# Swapping side chains in a minibinder against a HicB-like antitoxin

The target is a bacterial HicB-like antitoxin of toxin-antitoxin system domain-containing protein.

Target sequence: MAIILKERATALTAIVEPSDGKYVIVCPELDLAAEGDTLEAAFEDLIEMAIDYAEQYMEEYDRFSQSPNRAAHAPFIQAIHAMGSKEHVKTLFT

Starting binder: SIEELPEHFNSRDEVSEEELERIVEILREDPDIEVFVEKEGDNLYHIIVKDKKGRYQGIPVSDFELPQ

Predicted complex (target, then binder):
């Protein structure tokens, strides 16, 4: 087991918050959350958000990476951008 | 619950009340989002936007070019 993989800043978290008959899944590392009727629907939307955010981030990388709160997102953004698909991006979540 | 959402976000900023009001006014120009502000302390706030699809994003103050 490679200890380096566990210490990469690219591992993402999915926190589940049940809310009013729905589910909200939160990714603290990117300051994103998505609501859905099922856990699967909420998680799917979160992944789409993460991919969309990563593309936007990369288009404006210099500006976003210099922003203090957004600078912390950069390693995760680079990992998401490198993965290229929903299925691969899902593997970043623990 | 939705009330616990800000606790999970790392995006929080030290801003004055005047700066916060200006940011909220800018964000409210988009009719497709809801703006949520939660106070964490003196001049320390979470700014969160929600779209019509139930998608939430923490918005840093640095997204805005405000006078110092």
């Amino acid at each position: 087991m490679a200890i380096i993989l566990k210490e990469r800043a690219t591992a993402l978290t999915a926190i589940v918050e049940p809310s009013d008959g729905k589910y909200v899944i939160v990714c603290p590392e990117l300051d994103l959350a998505a609501e859905g009727d099922t856990l699967e629907a909420a998680f799917e939307d979160l992944i789409e958000m993460a991919i969309d955010y990563a593309e936007q981030y990369m288009e404006e990388y210099d500006r976003f990476s210099q922003s203090p709160n957004r600078a912390a997102h950069a390693p995760f953004i680079q990992a998401i951008h490198a993965m290229g698909s929903k299925e691969h991006v899902k593997t970043l979540f623990t | 619950s939705i009330e616990e959402l800000p606790e999970h976000f790392n995006s929080r900023d030290e801003v004055s009340e005047e700066e916060l009001e200006r940011i909220v006014e800018i964000l409210r120009e988009d009719p497709d989002i809801e703006v949520f502000v939660e106070k964490e302390g003196d001049n320390l706030y979470h700014i969160i936007v929600k779209d019509k699809k139930g998608r939430y994003q923490g918005i840093p103050v640095s997204d805005f070019e405000l006078p110092q």

All structures and outcomes here are computed predictions, judged at the binding interface, rather than measurements.

## Step 1: N10R, S11D and P67S

In a binder loop, Asn10 hydrogen-bonds to the backbone of target Pro28, and the backbones of Asn10 and Ser11 bond to target Asp31. Binder Pro67 has no steady contact.

The variant scores level with the start, which remains the incumbent, or best design so far. Arg10 forms a salt bridge with target Glu29, while Asp11 bonds to target Asn69 but sits near the negative Asp31. Attraction and repulsion may cancel.

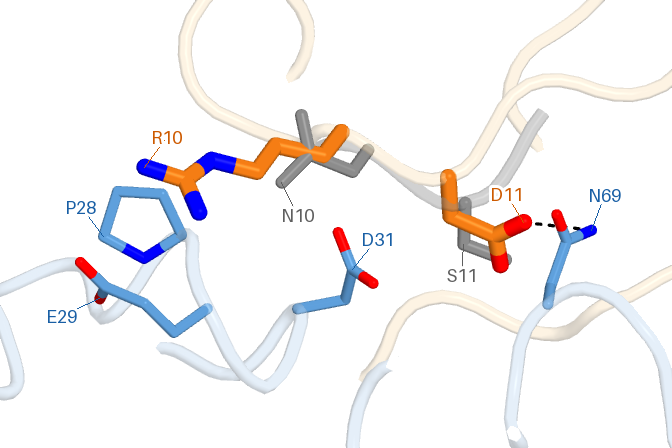
N10R and S11D, with old side chains gray, new ones orange, and target Pro28, Glu29, Asp31 and Asn69 blue. In every panel, a dashed line is a polar contact in that particular model; a bond that most other predictions lack is treated as absent in the text.

## Step 2: H8Y and D13Q

His8, in the binder's first helix, rests against target Ile15, Glu17 and Val26 and hydrogen-bonds to Glu17. The binder's loop residue Asp13 bonds to target Asn69.

The pair is expected to enhance affinity and is carried forward. Tyr8 keeps the histidine's contacts, Gln13 only grazes Asn69, and binder Ser1 and Ser11 lose backbone hydrogen bonds. The larger ring may cover the target's strands better, or shedding a negative charge may help.

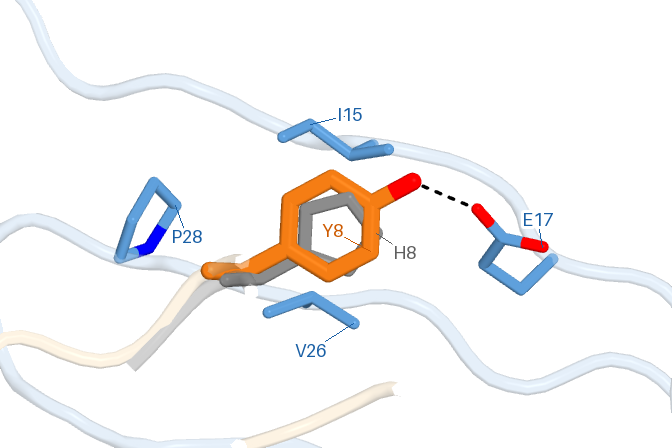
H8Y beside target Ile15, Glu17, Val26 and Pro28.

## Step 3: E4R and K53R

Binder Glu4, in the first helix, lies near the like-charged target Glu17. Lys53, in a binder loop, just brushes target Glu35 and Asp45.

This variant scores above the incumbent and replaces it. Arg4 forms a salt bridge with Glu17, and Arg53 bridges to Asp45 and Glu48 on a target helix. Relieved repulsion and arginine's long reach toward carboxylates could both contribute.

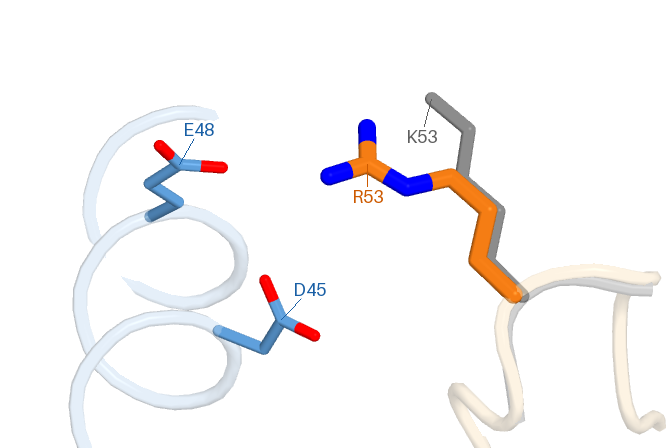
K53R with target Asp45 and Glu48.

## Step 4: Q13S and S62Y

Both swaps lie in binder loops, where Gln13 grazes target Asn69 and Ser62 hydrogen-bonds to target Ser67.

Together they are expected to hurt and are dropped. Ser13 has no steady contact, Tyr62 trades the hydrogen bond for packing against target Pro68, and binder Arg55 loses its salt bridges to target Asp45 and Glu48. The new packing probably cannot repay those polar losses.

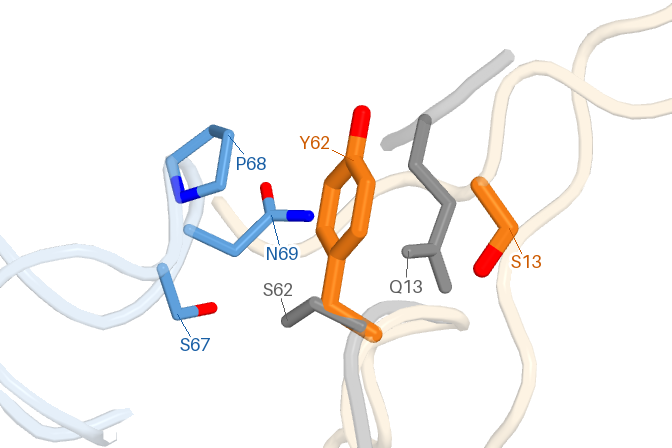
S62Y and Q13S near target Ser67, Pro68 and Asn69.

## Step 5: Y8F and G54H

Binder Tyr8 covers target Ile15 and Val26 and bonds to Glu17. Gly54, in the binder's third strand, pairs backbone to backbone with target Glu35.

The result scores far below the incumbent, with no reliable binding arrangement predicted. Phenylalanine lacks the hydrogen-bonding hydroxyl, and histidine may crowd the paired strands, but either swap could be responsible.

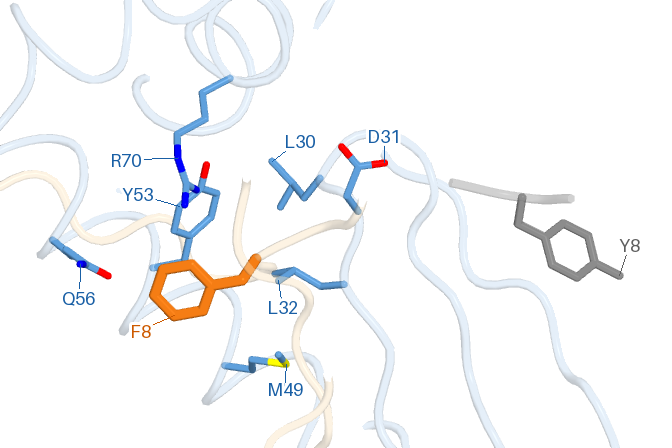
Y8F overlaid on the earlier pose, with target residues including Leu30, Asp31, Leu32 and Met49.

## Step 6: S11K and R55W

Binder Ser11 lightly touches target Asp31 and Asn69. Arg55, in the binder's third strand, lies against target Met49 and forms salt bridges with Asp45 and Glu48.

These swaps are expected to reduce affinity. Lys11 gains a salt bridge to Asp31 and hydrogen bonds to target Asn69 and His73, while Trp55 packs against Glu48 and Met49 without pairing charges. Losing a cation beside this acidic helix may outweigh the gains, and binder Phe9 and Asn10 also lose contacts.

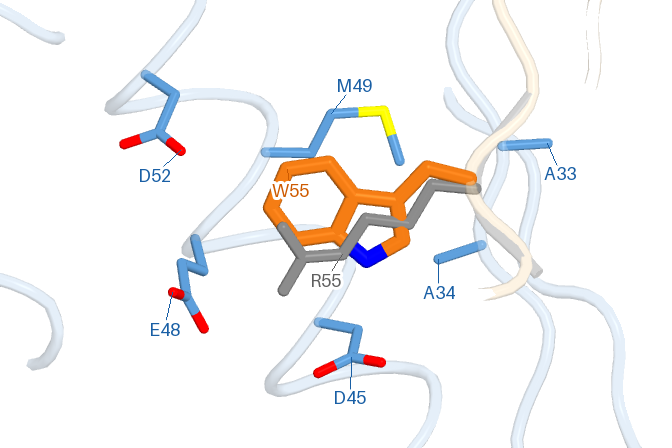
R55W with target Asp45, Glu48, Met49 and Asp52.

## Step 7: Y8M, S11Q and Y56Q

Binder Tyr8 contacts target Ile15, Glu17 and Val26, while Ser11 skims target Asp31 and Asn69. Binder Tyr56 packs and pairs backbones with target Ala33, and hydrogen-bonds to Glu35.

The combination is expected to hurt greatly. Met8 retains only Val26, Gln11 hardly reaches Asn69, and Gln56 holds Ala33 but loses Glu35. Flexible chains probably cover these strands less well than aromatic rings do.

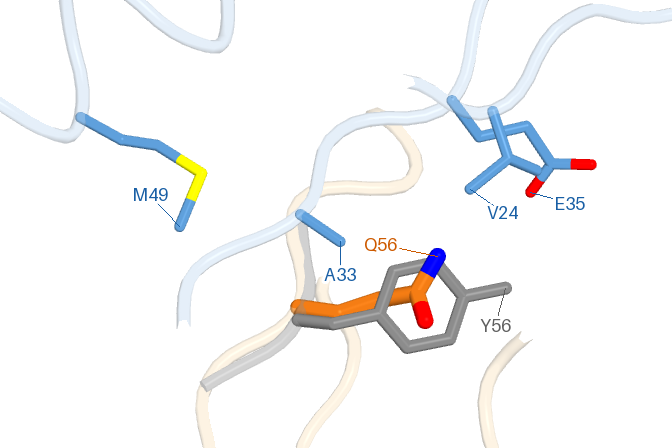
Y56Q near target Val24, Ala33, Glu35 and Met49.

## Step 8: F9H, Q13T and Q57R

The binder's loop residue Phe9 nestles against target Val26, Asp31, Leu32 and Ala33. Binder Gln13 brushes target Asn69, and Gln57, in the third strand, leans on target Leu32.

A large reduction in affinity is expected, and the binder cannot be placed with confidence. A polar ring and a new charge may both suit this largely nonpolar patch poorly.

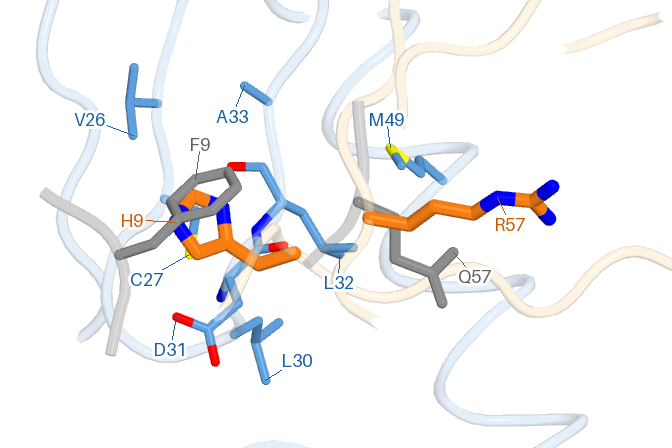
F9H and Q57R overlaid on the earlier pose, with target Val26, Asp31, Leu32 and Ala33.

## Step 9: L5I, L44V and V49T

Leu5, in the binder's first helix, touches target Val26. Leu44 and Val49, in its second strand, make no lasting target contact.

The trio scores above the incumbent and takes its place. Ile5 now packs against target Val24, while Val44 and Thr49 stay out of contact. Isoleucine's branching may fit this surface better, though the strand swaps could act through the binder's fold.

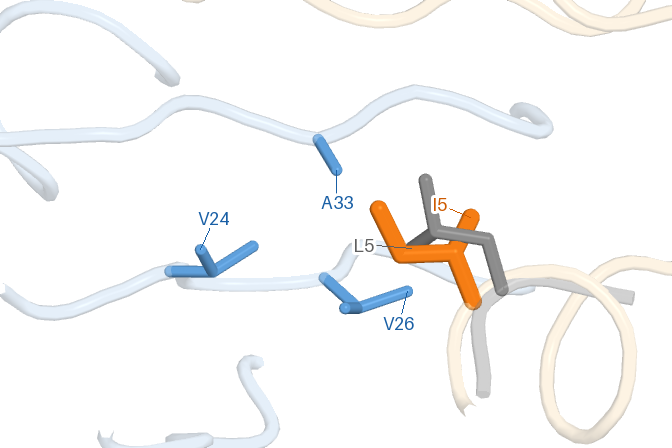
L5I with target Val24, Val26 and Ala33.

## Step 10: F9L, N10R and Y56F

Binder Phe9 covers target Val26 and Asp31 through Ala33, and Asn10 bonds to target Pro28 and Asp31. Binder Tyr56 engages target Ala33 and Glu35.

This set scores far below the incumbent. Leu9 and Arg10 keep only Asp31, and Phe56 gains target Val24 but loses the Glu35 bond. Reduced nonpolar packing at binder position 9 is a plausible cause, although the lost hydrogen bonds may matter too.

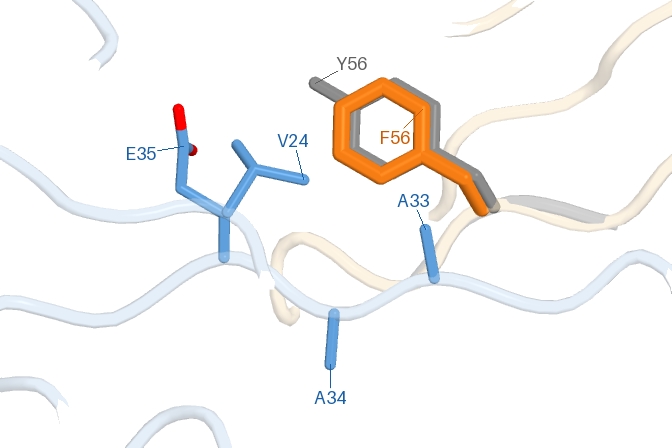
Y56F beside target Val24, Ala33, Ala34 and Glu35.

## Step 11: I26R and P67L

Neither Ile26, in the binder's second helix, nor Pro67, in its tail, has a steady target contact.

The swaps are expected to hurt. The new residues also stay clear, yet binder Tyr8 loses packing against target Glu17, and binder Ile59 replaces Pro60 against target Asn69 and Arg70. This suggests an indirect change in the binder's shape or seating.

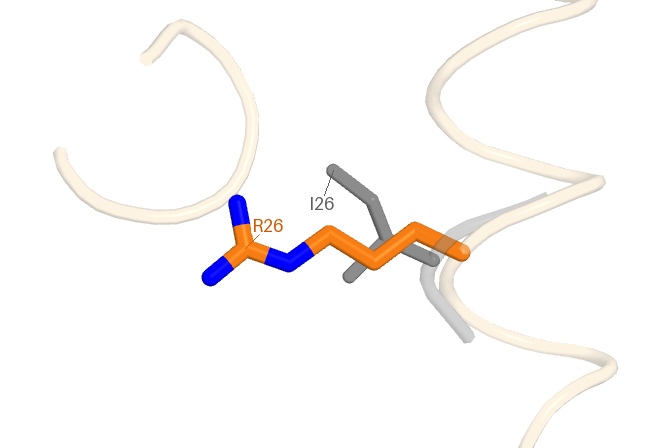
I26R, with no target residue near enough to draw.

## Step 12: N10H and R55Y

Binder Asn10 bonds to target Pro28 and Asp31, while binder Arg55 meets target Asp45, Glu48 and Met49.

The variant scores below the incumbent. His10 adds packing against target Pro28 and Glu29. Tyr55 still lies against Asp45 and Met49 but forms no salt bridge, and binder Arg53 loses its bridge to Asp45. As with tryptophan, a ring seems a poor substitute for charge here.

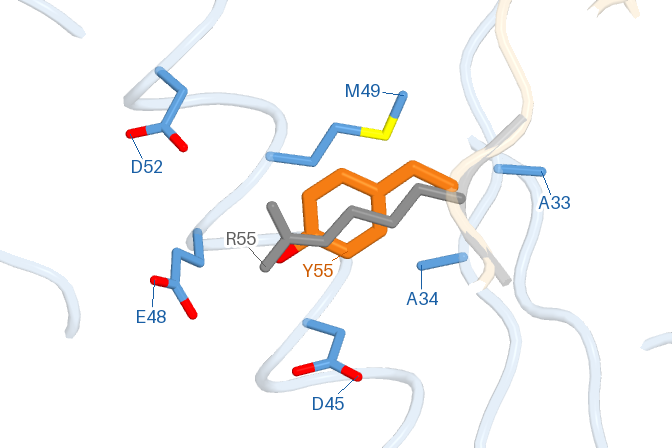
R55Y with target Asp45, Glu48, Met49 and Asp52.

## Step 13: R55V, Y56I and S62G

Binder Arg55 bridges to the target's acidic helix, Tyr56 pairs with target Ala33, and Ser62 bonds to target Ser67.

These swaps are expected to reduce affinity sharply, and no dependable complex emerges. Valine and isoleucine generally suit strands, so the likelier problem is the combined loss of charge, aromatic surface and hydroxyl groups.

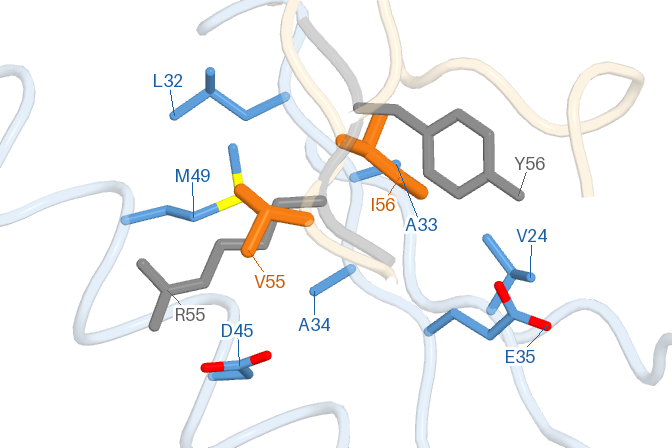
R55V and Y56I overlaid on the earlier pose, with target Ala33, Glu35, Asp45 and Met49.

## Step 14: N10R and Q13D

Binder Asn10 hydrogen-bonds to target Pro28 and Asp31, and binder Gln13 makes glancing contact with target Asn69.

The pair scores far below the incumbent. Arg10 trades the Pro28 bond for packing and a salt bridge with target Glu29, and Asp13 bonds to Asn69. These contacts do not explain the drop. An unfavorable Asp13 would fit step 2, but neither step isolates it.

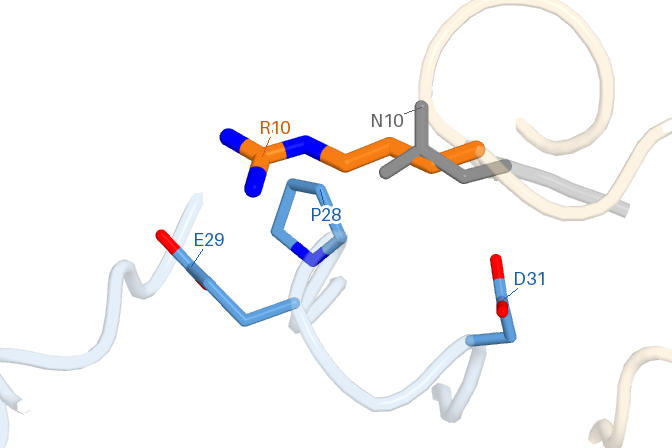
N10R near target Pro28, Glu29 and Asp31.

## Step 15: E3K and E18P

Glu3 and Glu18, in the binder's first and second helices, have no persistent target contacts.

The swaps are expected to help, and the variant becomes the incumbent. Lys3 and Pro18 also lack steady partners, so contacts offer no explanation. A less negative binder may suit the acidic site, or proline may steady the start of its helix.

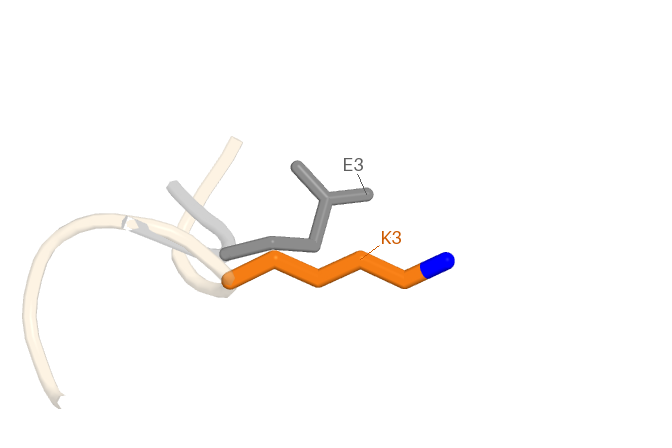
E3K, with no target residue within drawing range.

## Step 16: Y8G and R53Y

Binder Tyr8 lies across target Ile15, Glu17 and Val26, and binder Arg53 bridges to target Asp45 and Glu48.

This change is expected to hurt badly. Gly8 and Tyr53 scarcely reach the target, and binder Arg4 and Ile5 lose their holds on target Glu17 and Val24. Glycine probably both removes packing and loosens the helix, while tyrosine cannot replace the salt bridges.

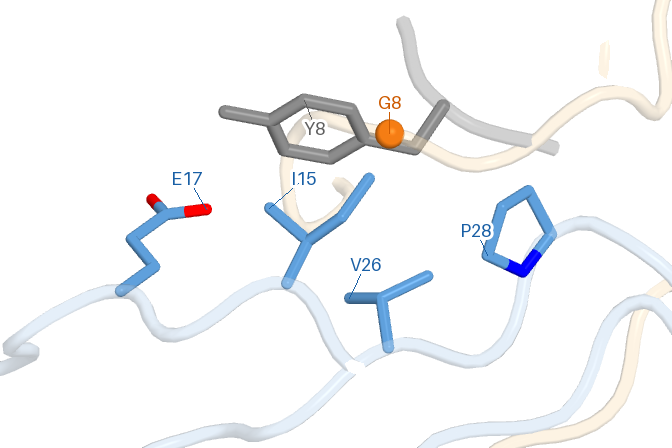
Y8G with target Ile15, Glu17, Val26 and Pro28.

## Step 17: R4I, R53P and D63H

Each old binder residue makes salt bridges with the target: Arg4 with Glu17, Arg53 with Asp45 and Glu48, and Asp63 with Arg70.

The variant scores far below the incumbent, and its placement is uncertain. Removing charge pairs across the interface is the likely cost, and proline may also distort its loop.

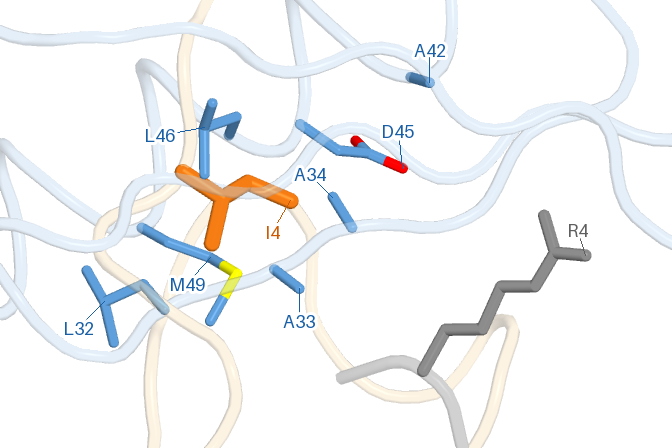
R4I overlaid on the earlier pose, with target residues including Leu32, Ala33, Asp45 and Met49.

## Step 18: F9N and R53M

Binder Phe9 occupies the patch around target Val26 and Leu32, while binder Arg53 pairs with target Asp45 and Glu48.

The swaps are expected to reduce affinity greatly, with no trustworthy arrangement predicted, so the incumbent stays. Asparagine is small and polar and methionine is uncharged, so each plausibly mismatches its site.

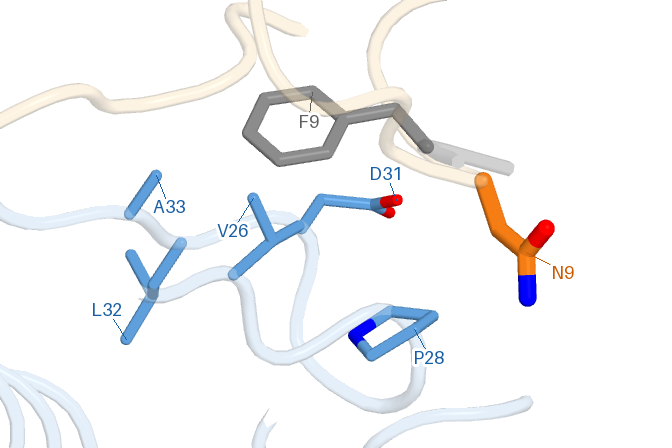
F9N overlaid on the earlier pose, with target Val26, Pro28, Asp31, Leu32 and Ala33.

## The final design

The best design is the incumbent from step 15, carrying E3K, E4R, L5I, H8Y, D13Q, E18P, L44V, V49T and K53R. It scores far above the start, and its interface is confidently predicted.

Final sequence: SIKRIPEYFNSRQEVSEPELERIVEILREDPDIEVFVEKEGDNVYHIITKDKRGRYQGIPVSDFELPQ

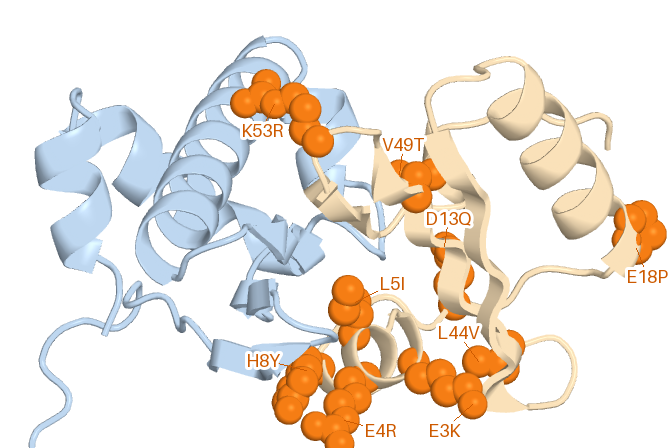
The final complex, with the target pale blue, the binder pale orange and side chains that differ from the start as orange spheres.

## What this target wants from a binder

The predictions favor a binder strand whose backbone, at Gly54, Tyr56 and Gly58, pairs with target Glu35, Ala33 and Asp31. Beside it, they favor aromatic rings at binder positions 8, 9 and 56 and a branched nonpolar chain at 5, covering target Ile15, Val24, Val26, Leu32 and Ala33.

Around that core, they favor complementary charges: binder Arg4 at target Glu17, Lys50 at target Glu35, Arg53 at target Asp45 and Glu48, and Asp63 at target Arg70. Arginine also appears preferred at binder position 55, although in the final model it only packs against target Met49. Small polar residues, binder Asn10 and Ser62, supply hydrogen bonds to target loops.

The predictions disfavor variants that shrink the rings, remove the arginines or add bulk at binder Gly54 or Ser62. An extra salt bridge does not guarantee a gain, and swaps outside the interface can help or hurt. Because every step combines swaps, these preferences for individual positions remain inferences.